# Fitting a nanobody around a glycine in a UPF0235 protein

Near the C-terminus of HS1_000562, a UPF0235 protein from Thermodesulfobacteriota, a glycine sits between a leucine and an isoleucine. With no side chain, it offers a binder bare backbone in greasy surroundings. The site explored here spans this tail, the ends of two helices and a neighbouring strand.

The target sequence: MPLQEAKKGVVIKVKVQPKAQQDEILGIKGGRLRLRVKAPPQNGKANQACISLLAKIMGITKKEIKLISGAKAREKMFFIQNMKLDDLKEKLGIP

The starting nanobody: QVQLQESGGGLVQAGGSLRLSCAASGNPALLNVMGWYRQAPGKEREFVAAITVVQITKYADSVKGRFTISRDNAKNTVYLQMNSLKPEDTAVYYCASKKDYYWGQGTQVTVSS

Here is the predicted structure of the unmutated complex.
Amino acid sequence: MPLQEAKKGVVIKVKVQPKAQQDEILGIKGGRLRLRVKAPPQNGKANQACISLLAKIMGITKKEIKLISGAKAREKMFFIQNMKLDDLKEKLGIP
Amino acid sequence: QVQLQESGGGLVQAGGSLRLSCAASGNPALLNVMGWYRQAPGKEREFVAAITVVQITKYADSVKGRFTISRDNAKNTVYLQMNSLKPEDTAVYYCASKKDYYWGQGTQVTVSS
């Protein structure tokens, strides 16, 4: 389960493959949302691509998403501000 | 706004297979849950299968073990692999997004005995 309730928002755990041919959601494996992004891993580019991809599928702004761990790692955590766990489950189709 | 285009329908003998495709475009947040419904002549439209952007699937009991739904998120395309087809599977198959809120125009599947 990649989602975890937090104060005033939700944490989402991801694992990222940078330098991919396309930005895409691969699914859930090992309790993490698996992402591919075209962006390289350097200089925060993969992190920003993840934020853009997450904002797009959630229908929210990038400003509502903060990287909270894993800035230089493939395994990352993002905080989604002002989001309730059940609402985010509904948005992503997670029971 | 969402646009959905089905393809892959046709005539097949009982026991045969078909693969339906649904090409989708539009607001990505409206494509997170996609699926297939079907309507046989004189019957109500019924749920067949659904898949989410995170690859979670659900099937109607009547198709479990015979049909497989899949999706390619990079292409925004959803597939329905239909195996071991029966005459009672004969219907117009509709692609849907956001459960049953947006619909394609449908593709005819006819299974002869």
């Amino acid at each position: 389960m990649p989602l975890q309730e937090a104060k005033k928002g939700v944490v989402i755990k991801v694992k990222v493959q940078p330098k991919a041919q396309q930005d895409e959601i691969l699914g859930i494996k090992g309790g993490r949302l698996r992402l591919r992004v075209k962006a390289p891993p350097q200089n925060g580019k993969a992190n920003q691509a993840c934020i853009s991809l997450l904002a797009k599928i959630m229908g929210i702004t990038k400003k509502e998403i903060k990287l909270i761990s894993g800035a230089k790692a493939r395994e990352k955590m993002f905080f989604i501000q002002n989001m309730k766990l059940d609402d985010l489950k509904e948005k992503l189709g997670i029971p | 706004q969402v646009q959905l285009q089905e393809s892959g329908g046709g005539l097949v003998q009982a026991g045969g297979s078909l693969r339906l495709s649904c090409a989708a475009s539009g607001n990505p947040a409206l494509l997170n849950v996609m699926g297939w419904y079907r309507q046989a002549p004189g019957k109500e439209r019924e749920f067949v299968a659904a898949i989410t952007v995170v690859q979670i699937t659900k099937y109607a009991d009547s198709v479990k073990g015979r049909f497989t739904i899949s999706r390619d998120n990079a292409k925004n395309t959803v597939y329905l692999q239909m195996n071991s087809l029966k005459p009672e599977d004969t219907a117009v198959y509709y692609c849907a997004s956001k459960k049953d809120y947006y619909w394609g125009q449908g593709t005819q599947v006819t299974v002869s005995s």

Nothing here is measured at the bench: every structure and outcome is a computed prediction. Residues are numbered sequentially along each chain, without an antibody scheme. Each trial mutates the working design, the best so far, and is compared with it.

## CDR2 and the target's tail

The first trial is Q55E/I56L, both in CDR2. Binder Q55 lies against target G27, and I56 against target I94 and P95. The predicted verdict is a badly impaired binder, with no reliable placement on the target. A new charge or a differently branched side chain could be responsible.

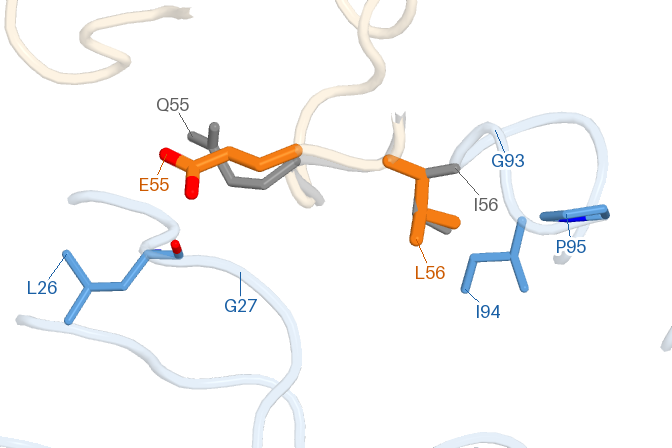
Q55E/I56L laid onto the earlier pose near target G27, I94 and P95, with old side chains gray, new ones orange and target residues blue. Each close-up shows one of several predicted models, with close polar atoms joined by dashes; the text follows the consensus of the predictions, so the two can differ.

P28R/T52N changes a CDR1 proline touching target K56 and the CDR2 threonine resting on the target's tail glycine, G93. The pair is worth a look because it sharply weakens predicted binding. No convincing complex forms. Arginine may repel the lysine, or asparagine may fit poorly against the tail.

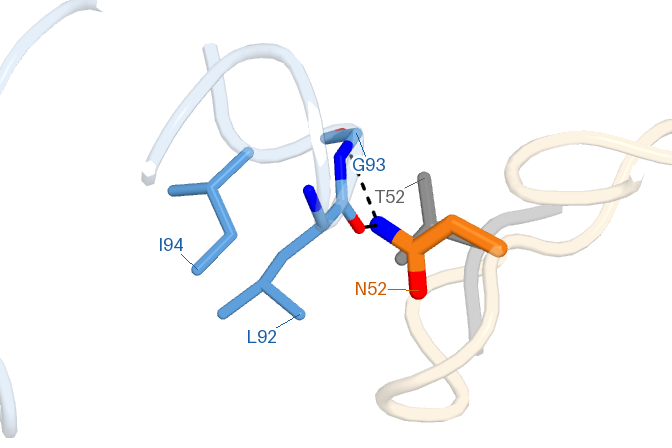
T52N beside target L92, G93 and I94.

P28S/T52Y revisits the same contacts with target K56 and G93. In the modelled complex this is a strongly affinity-reducing change, and the binder's position becomes uncertain. Tyrosine may be too large to sit so close to backbone, though losing proline's rigidity could also matter.

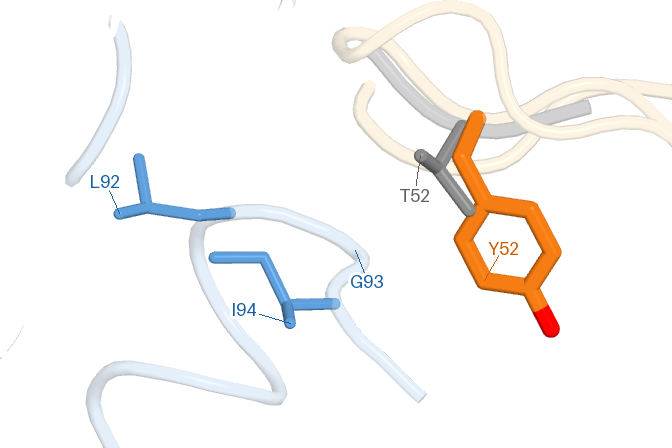
T52Y beside target L92, G93 and I94.

In N32T/V54Y, the old CDR1 asparagine hydrogen-bonds to the backbone of target I57 and K91, while the valine nestles against target I28, L33 and I94. The computed verdict is a much poorer binder, without a settled pose. Threonine may fall short of those backbone groups, and tyrosine may overfill the hydrophobic patch.

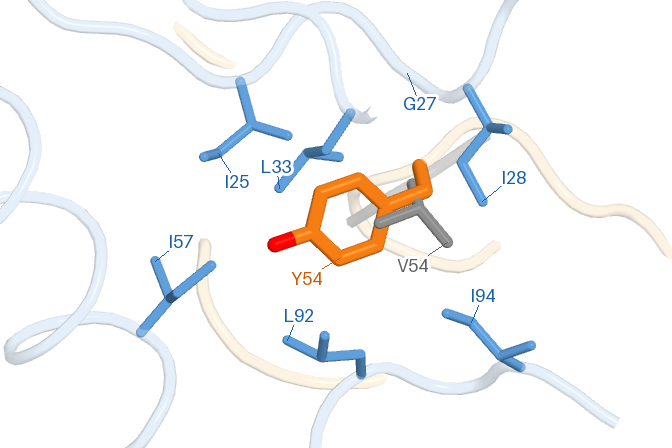
V54Y laid onto the earlier pose among target I28, L33 and I94.

T52F/Q55S alters the residues covering target G93 and G27. It merits attention because predicted binding falls steeply. There is no dependable pose to inspect, but the result again fits a shortage of room for a ring at binder position 52.

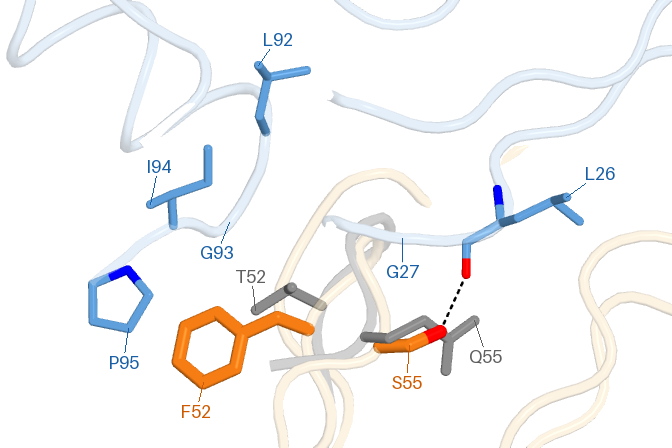
T52F/Q55S near target G27 and G93.

## CDR1 and the helix ends

N32R/I56F replaces the asparagine bridging target I57 and K91 and the isoleucine on target I94 and P95. Modelled affinity drops greatly, and the binder finds no clear seat. Both replacements are larger, so crowding is a plausible cause.

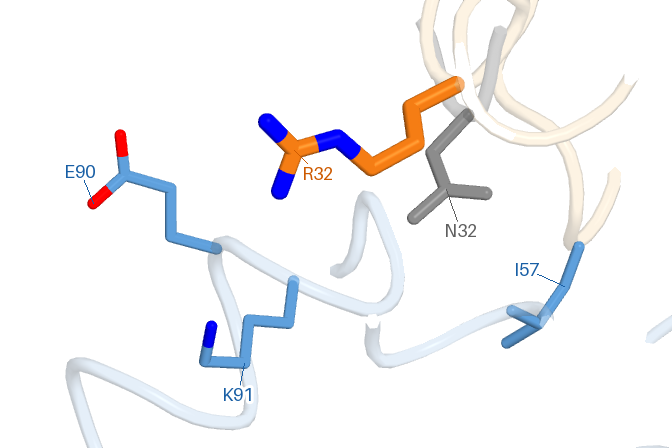
N32R near target I57, E90 and K91.

N32W/T52I changes the same bridge along with the threonine on target G93. The predicted verdict is a severely impaired binder whose contacts cannot be trusted. Tryptophan cannot mimic asparagine's compact amide, and isoleucine adds bulk beside the tail, so either might be to blame.

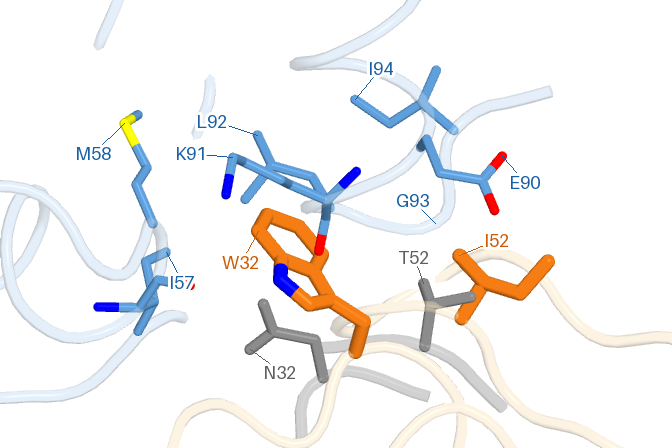
N32W/T52I laid onto the earlier pose near target I57, K91 and G93.

A29W/K99Y changes a CDR1 alanine that skims target K56 through G59 and a CDR3 lysine that grazes target E90. It is worth a look because it improves predicted binding, and both mutations enter the working design. W29 lies on target G59, while Y99 leans on target E90 and hydrogen-bonds to its backbone. The rings probably fill space left empty before, though their contributions cannot be separated here.

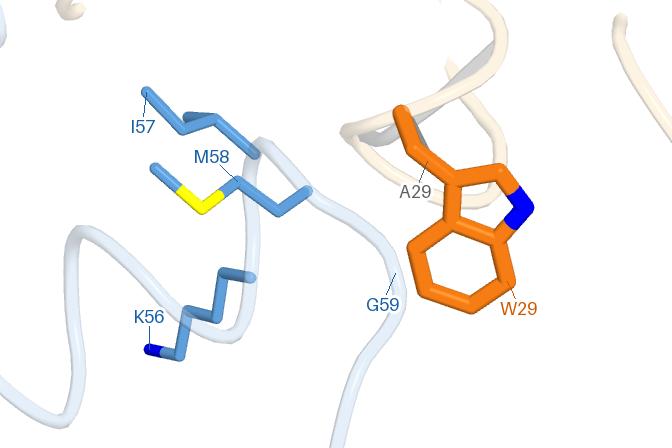
A29W beside target K56, I57, M58 and G59.

N32Q/Y99S alters that tyrosine on target E90 and the bridging asparagine, which now also touches target L92. The change is computed to be strongly affinity-reducing, leaving no credible pose. Glutamine keeps the amide but may overshoot the backbone, and serine probably lacks tyrosine's reach.

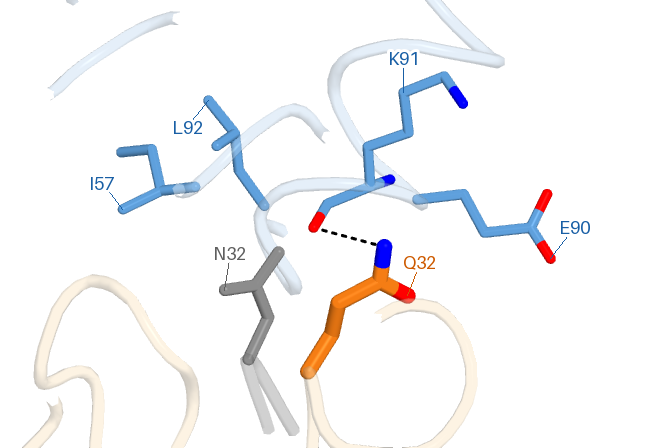
N32Q near target I57, K91 and L92.

## The strand and its hydrophobic patch

V53H/V54M replaces neighbouring CDR2 valines, the first on target I25 and the second on target I28, L33 and I94. The modelled verdict is a far weaker binder with no well-defined placement. A polar histidine may suit this oily surface poorly, and flexible methionine may fit less neatly than valine.

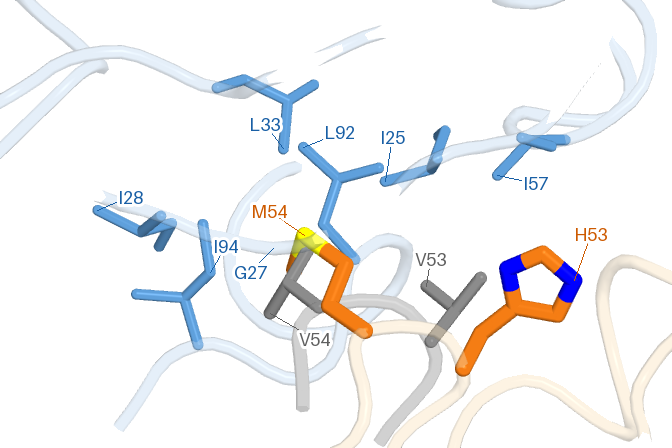
V53H/V54M among target I25, I28, L33 and I94.

P28Q/V53I changes the proline on target K56 and the valine on target I25. The pair deserves notice because predicted binding strengthens, and both are kept. Binder Q28 touches target I57 as well as K56, and I53 now meets target L92, although binder V54 loses target L33. Isoleucine plausibly adds reach while staying nonpolar, but the glutamine could equally supply the gain.

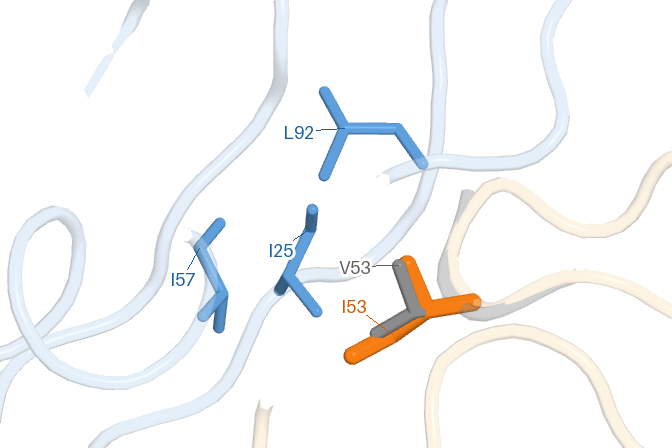
V53I among target I25, I57 and L92.

Next comes Q55Y/Y101R. By now binder Q55 only brushes target L26, and Y101 in CDR3 has no consistent partner. In the modelled complex this is an affinity-enhancing change, and both mutations carry forward. Y55 settles against target L26, a plausible match of ring and aliphatic side chain. R101 makes no lasting contact, so the interface does not explain any part it plays.

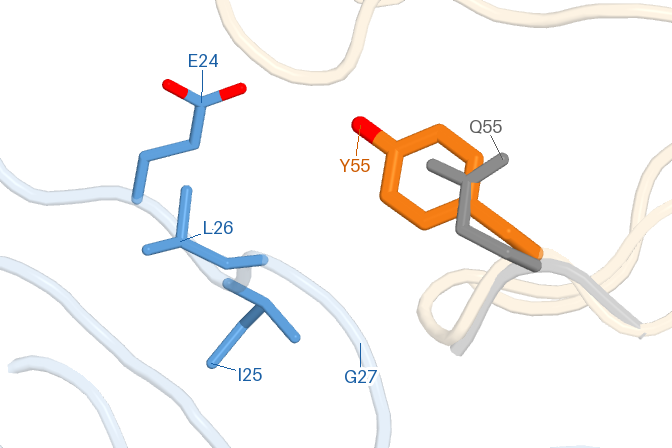
Q55Y beside target E24, I25, L26 and G27.

## Around the target's K56, E90 and G93

Q28I/W29A replaces the glutamine on target K56 and I57 and the tryptophan on target G59. The predicted verdict is a heavily impaired binder. The new isoleucine keeps only target K56, and alanine hardly reaches the surface. Binder N32 and Y99 also lose their hydrogen bonds to target I57 and E90, respectively, suggesting that this part of CDR1 helps position other contacts.

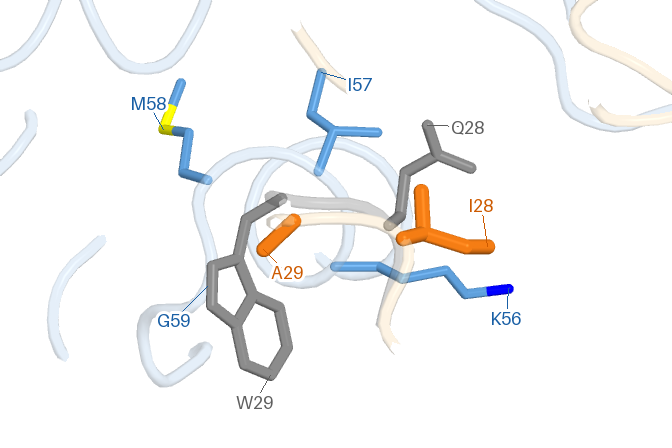
Q28I/W29A beside target K56, I57, M58 and G59.

Q28R/Y99L changes the same glutamine and the tyrosine bonded to target E90. It is instructive because computed binding suffers greatly. R28 still touches target K56 and I57, but L99 has no stable contact. Losing the tyrosine is a likely cause, though a positive charge beside the target's lysine may add to it.

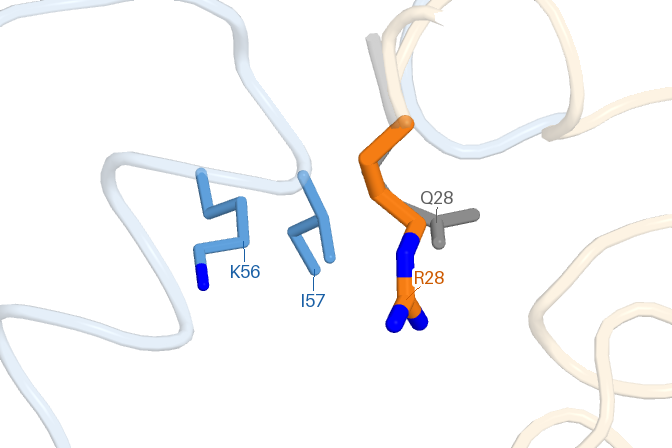
Q28R beside target K56 and I57.

T52S, on its own, removes a methyl group from the residue resting on target G93. The change is predicted to enhance affinity and joins the working design. Serine keeps the glycine contact, and binder V54 regains contact with target I94. The smaller side chain probably lets CDR2 sit more snugly against the tail, consistent with the losses in every pair that enlarges this position.

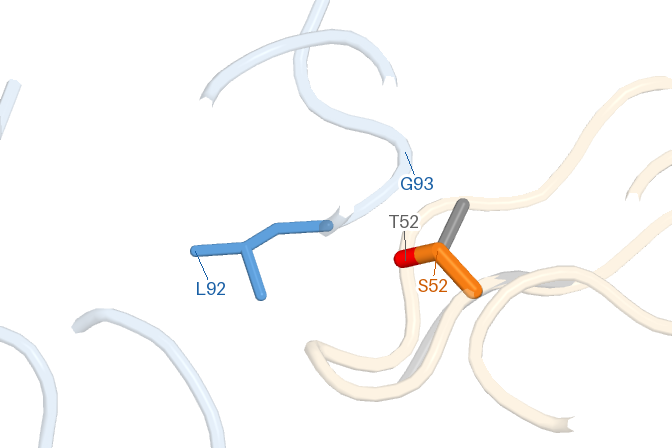
T52S beside target L92 and G93.

V54I/Y99K alters the valine on target I28 and I94 and the tyrosine on target E90. The computed verdict is a greatly impaired binder. I54 keeps both partners and adds target G27, while K99 scarcely meets E90 despite their opposite charges. The missing ring and hydrogen bond may explain the loss, but the isoleucine is not cleared.

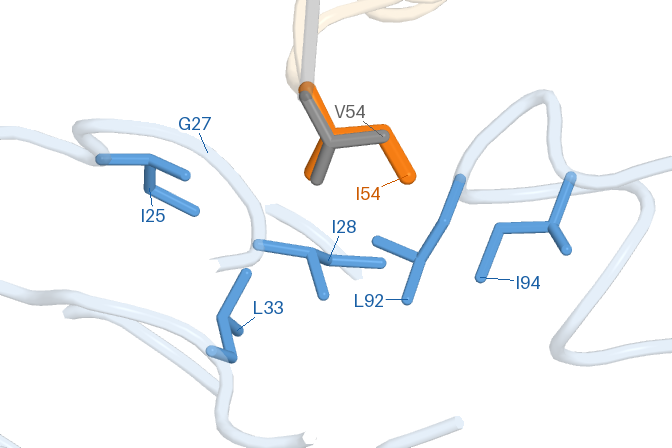
V54I among target G27, I28 and I94.

W29A/Y99K restores two starting residues. Binder W29 covers target G59 and shares a backbone-to-backbone hydrogen bond with target K56, while Y99 holds target E90. The reversal is worth a look because it weakens predicted binding. A29 only skims the helix end, and K99 has no steady partner, supporting a role for the aromatic pair. The loss is milder than with V54I/Y99K, hinting that V54I carries a cost its contacts do not reveal.

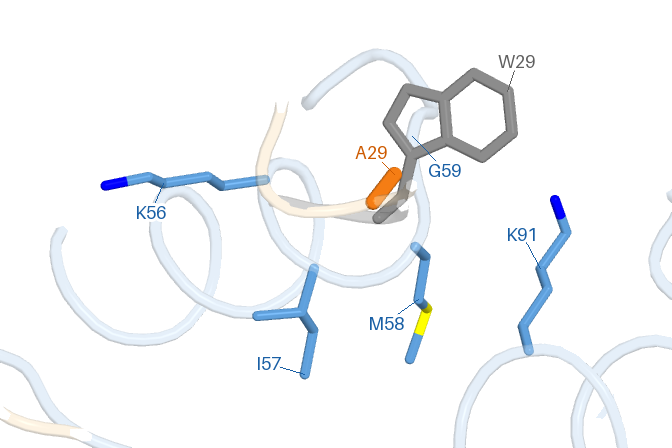
W29A near target K56, G59 and K91.

V33F/Y99L changes a CDR1 valine lightly touching target E90 through G93, together with the tyrosine on target E90. In the modelled complex this strongly reduces affinity. Neither new residue holds a contact, and binder V54 and I56 both lose target I94. Beyond the loss of tyrosine, the bulky phenylalanine may nudge CDR2 away from the tail.

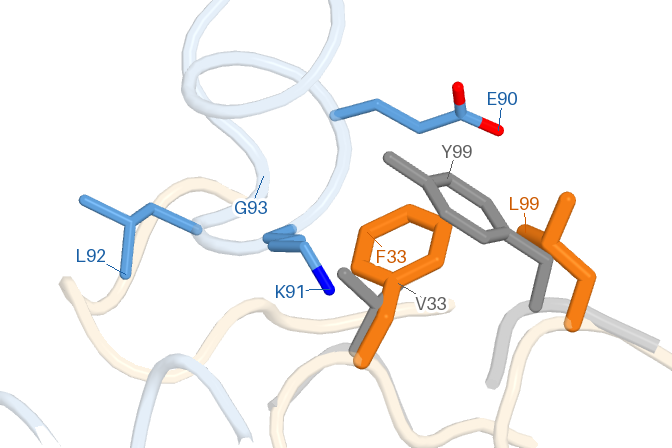
V33F/Y99L near target E90, K91, L92 and G93.

## The whole interface

The best design carries P28Q/A29W/T52S/V53I/Q55Y/K99Y/Y101R. It is predicted to bind far better than the starting nanobody, with a confidently modelled interface.

Its sequence: QVQLQESGGGLVQAGGSLRLSCAASGNQWLLNVMGWYRQAPGKEREFVAAISIVYITKYADSVKGRFTISRDNAKNTVYLQMNSLKPEDTAVYYCASKYDRYWGQGTQVTVSS

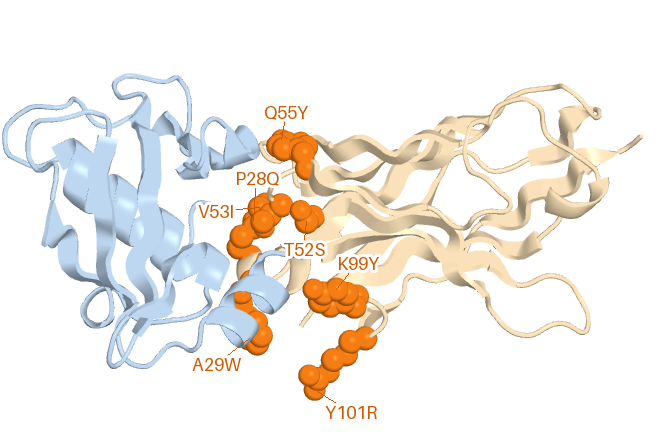
The final complex, with the target pale blue, the binder pale orange and side chains that differ from the start as orange spheres.

The predictions favor a binder that makes good use of this target's backbone. Binder N32 bonds to the main chain of target I57 and K91, Y99 to that of target E90, and framework N73 to that of target I25. Against the hydrophobic patch and tail, they favor branched nonpolar residues at binder I53, V54 and I56, with a small serine at position 52 over target G93. That serine is the only gain traced to a single mutation.

Around this core, the favored design places Q28 on target K56 and I57, and aromatic rings at binder positions 29, 55 and 99 on target G59, L26 and E90. The predictions discourage enlarging binder positions 52 or 54, replacing N32, or giving up the rings at 29 and 99, though each of these warnings rests on mutations made in pairs.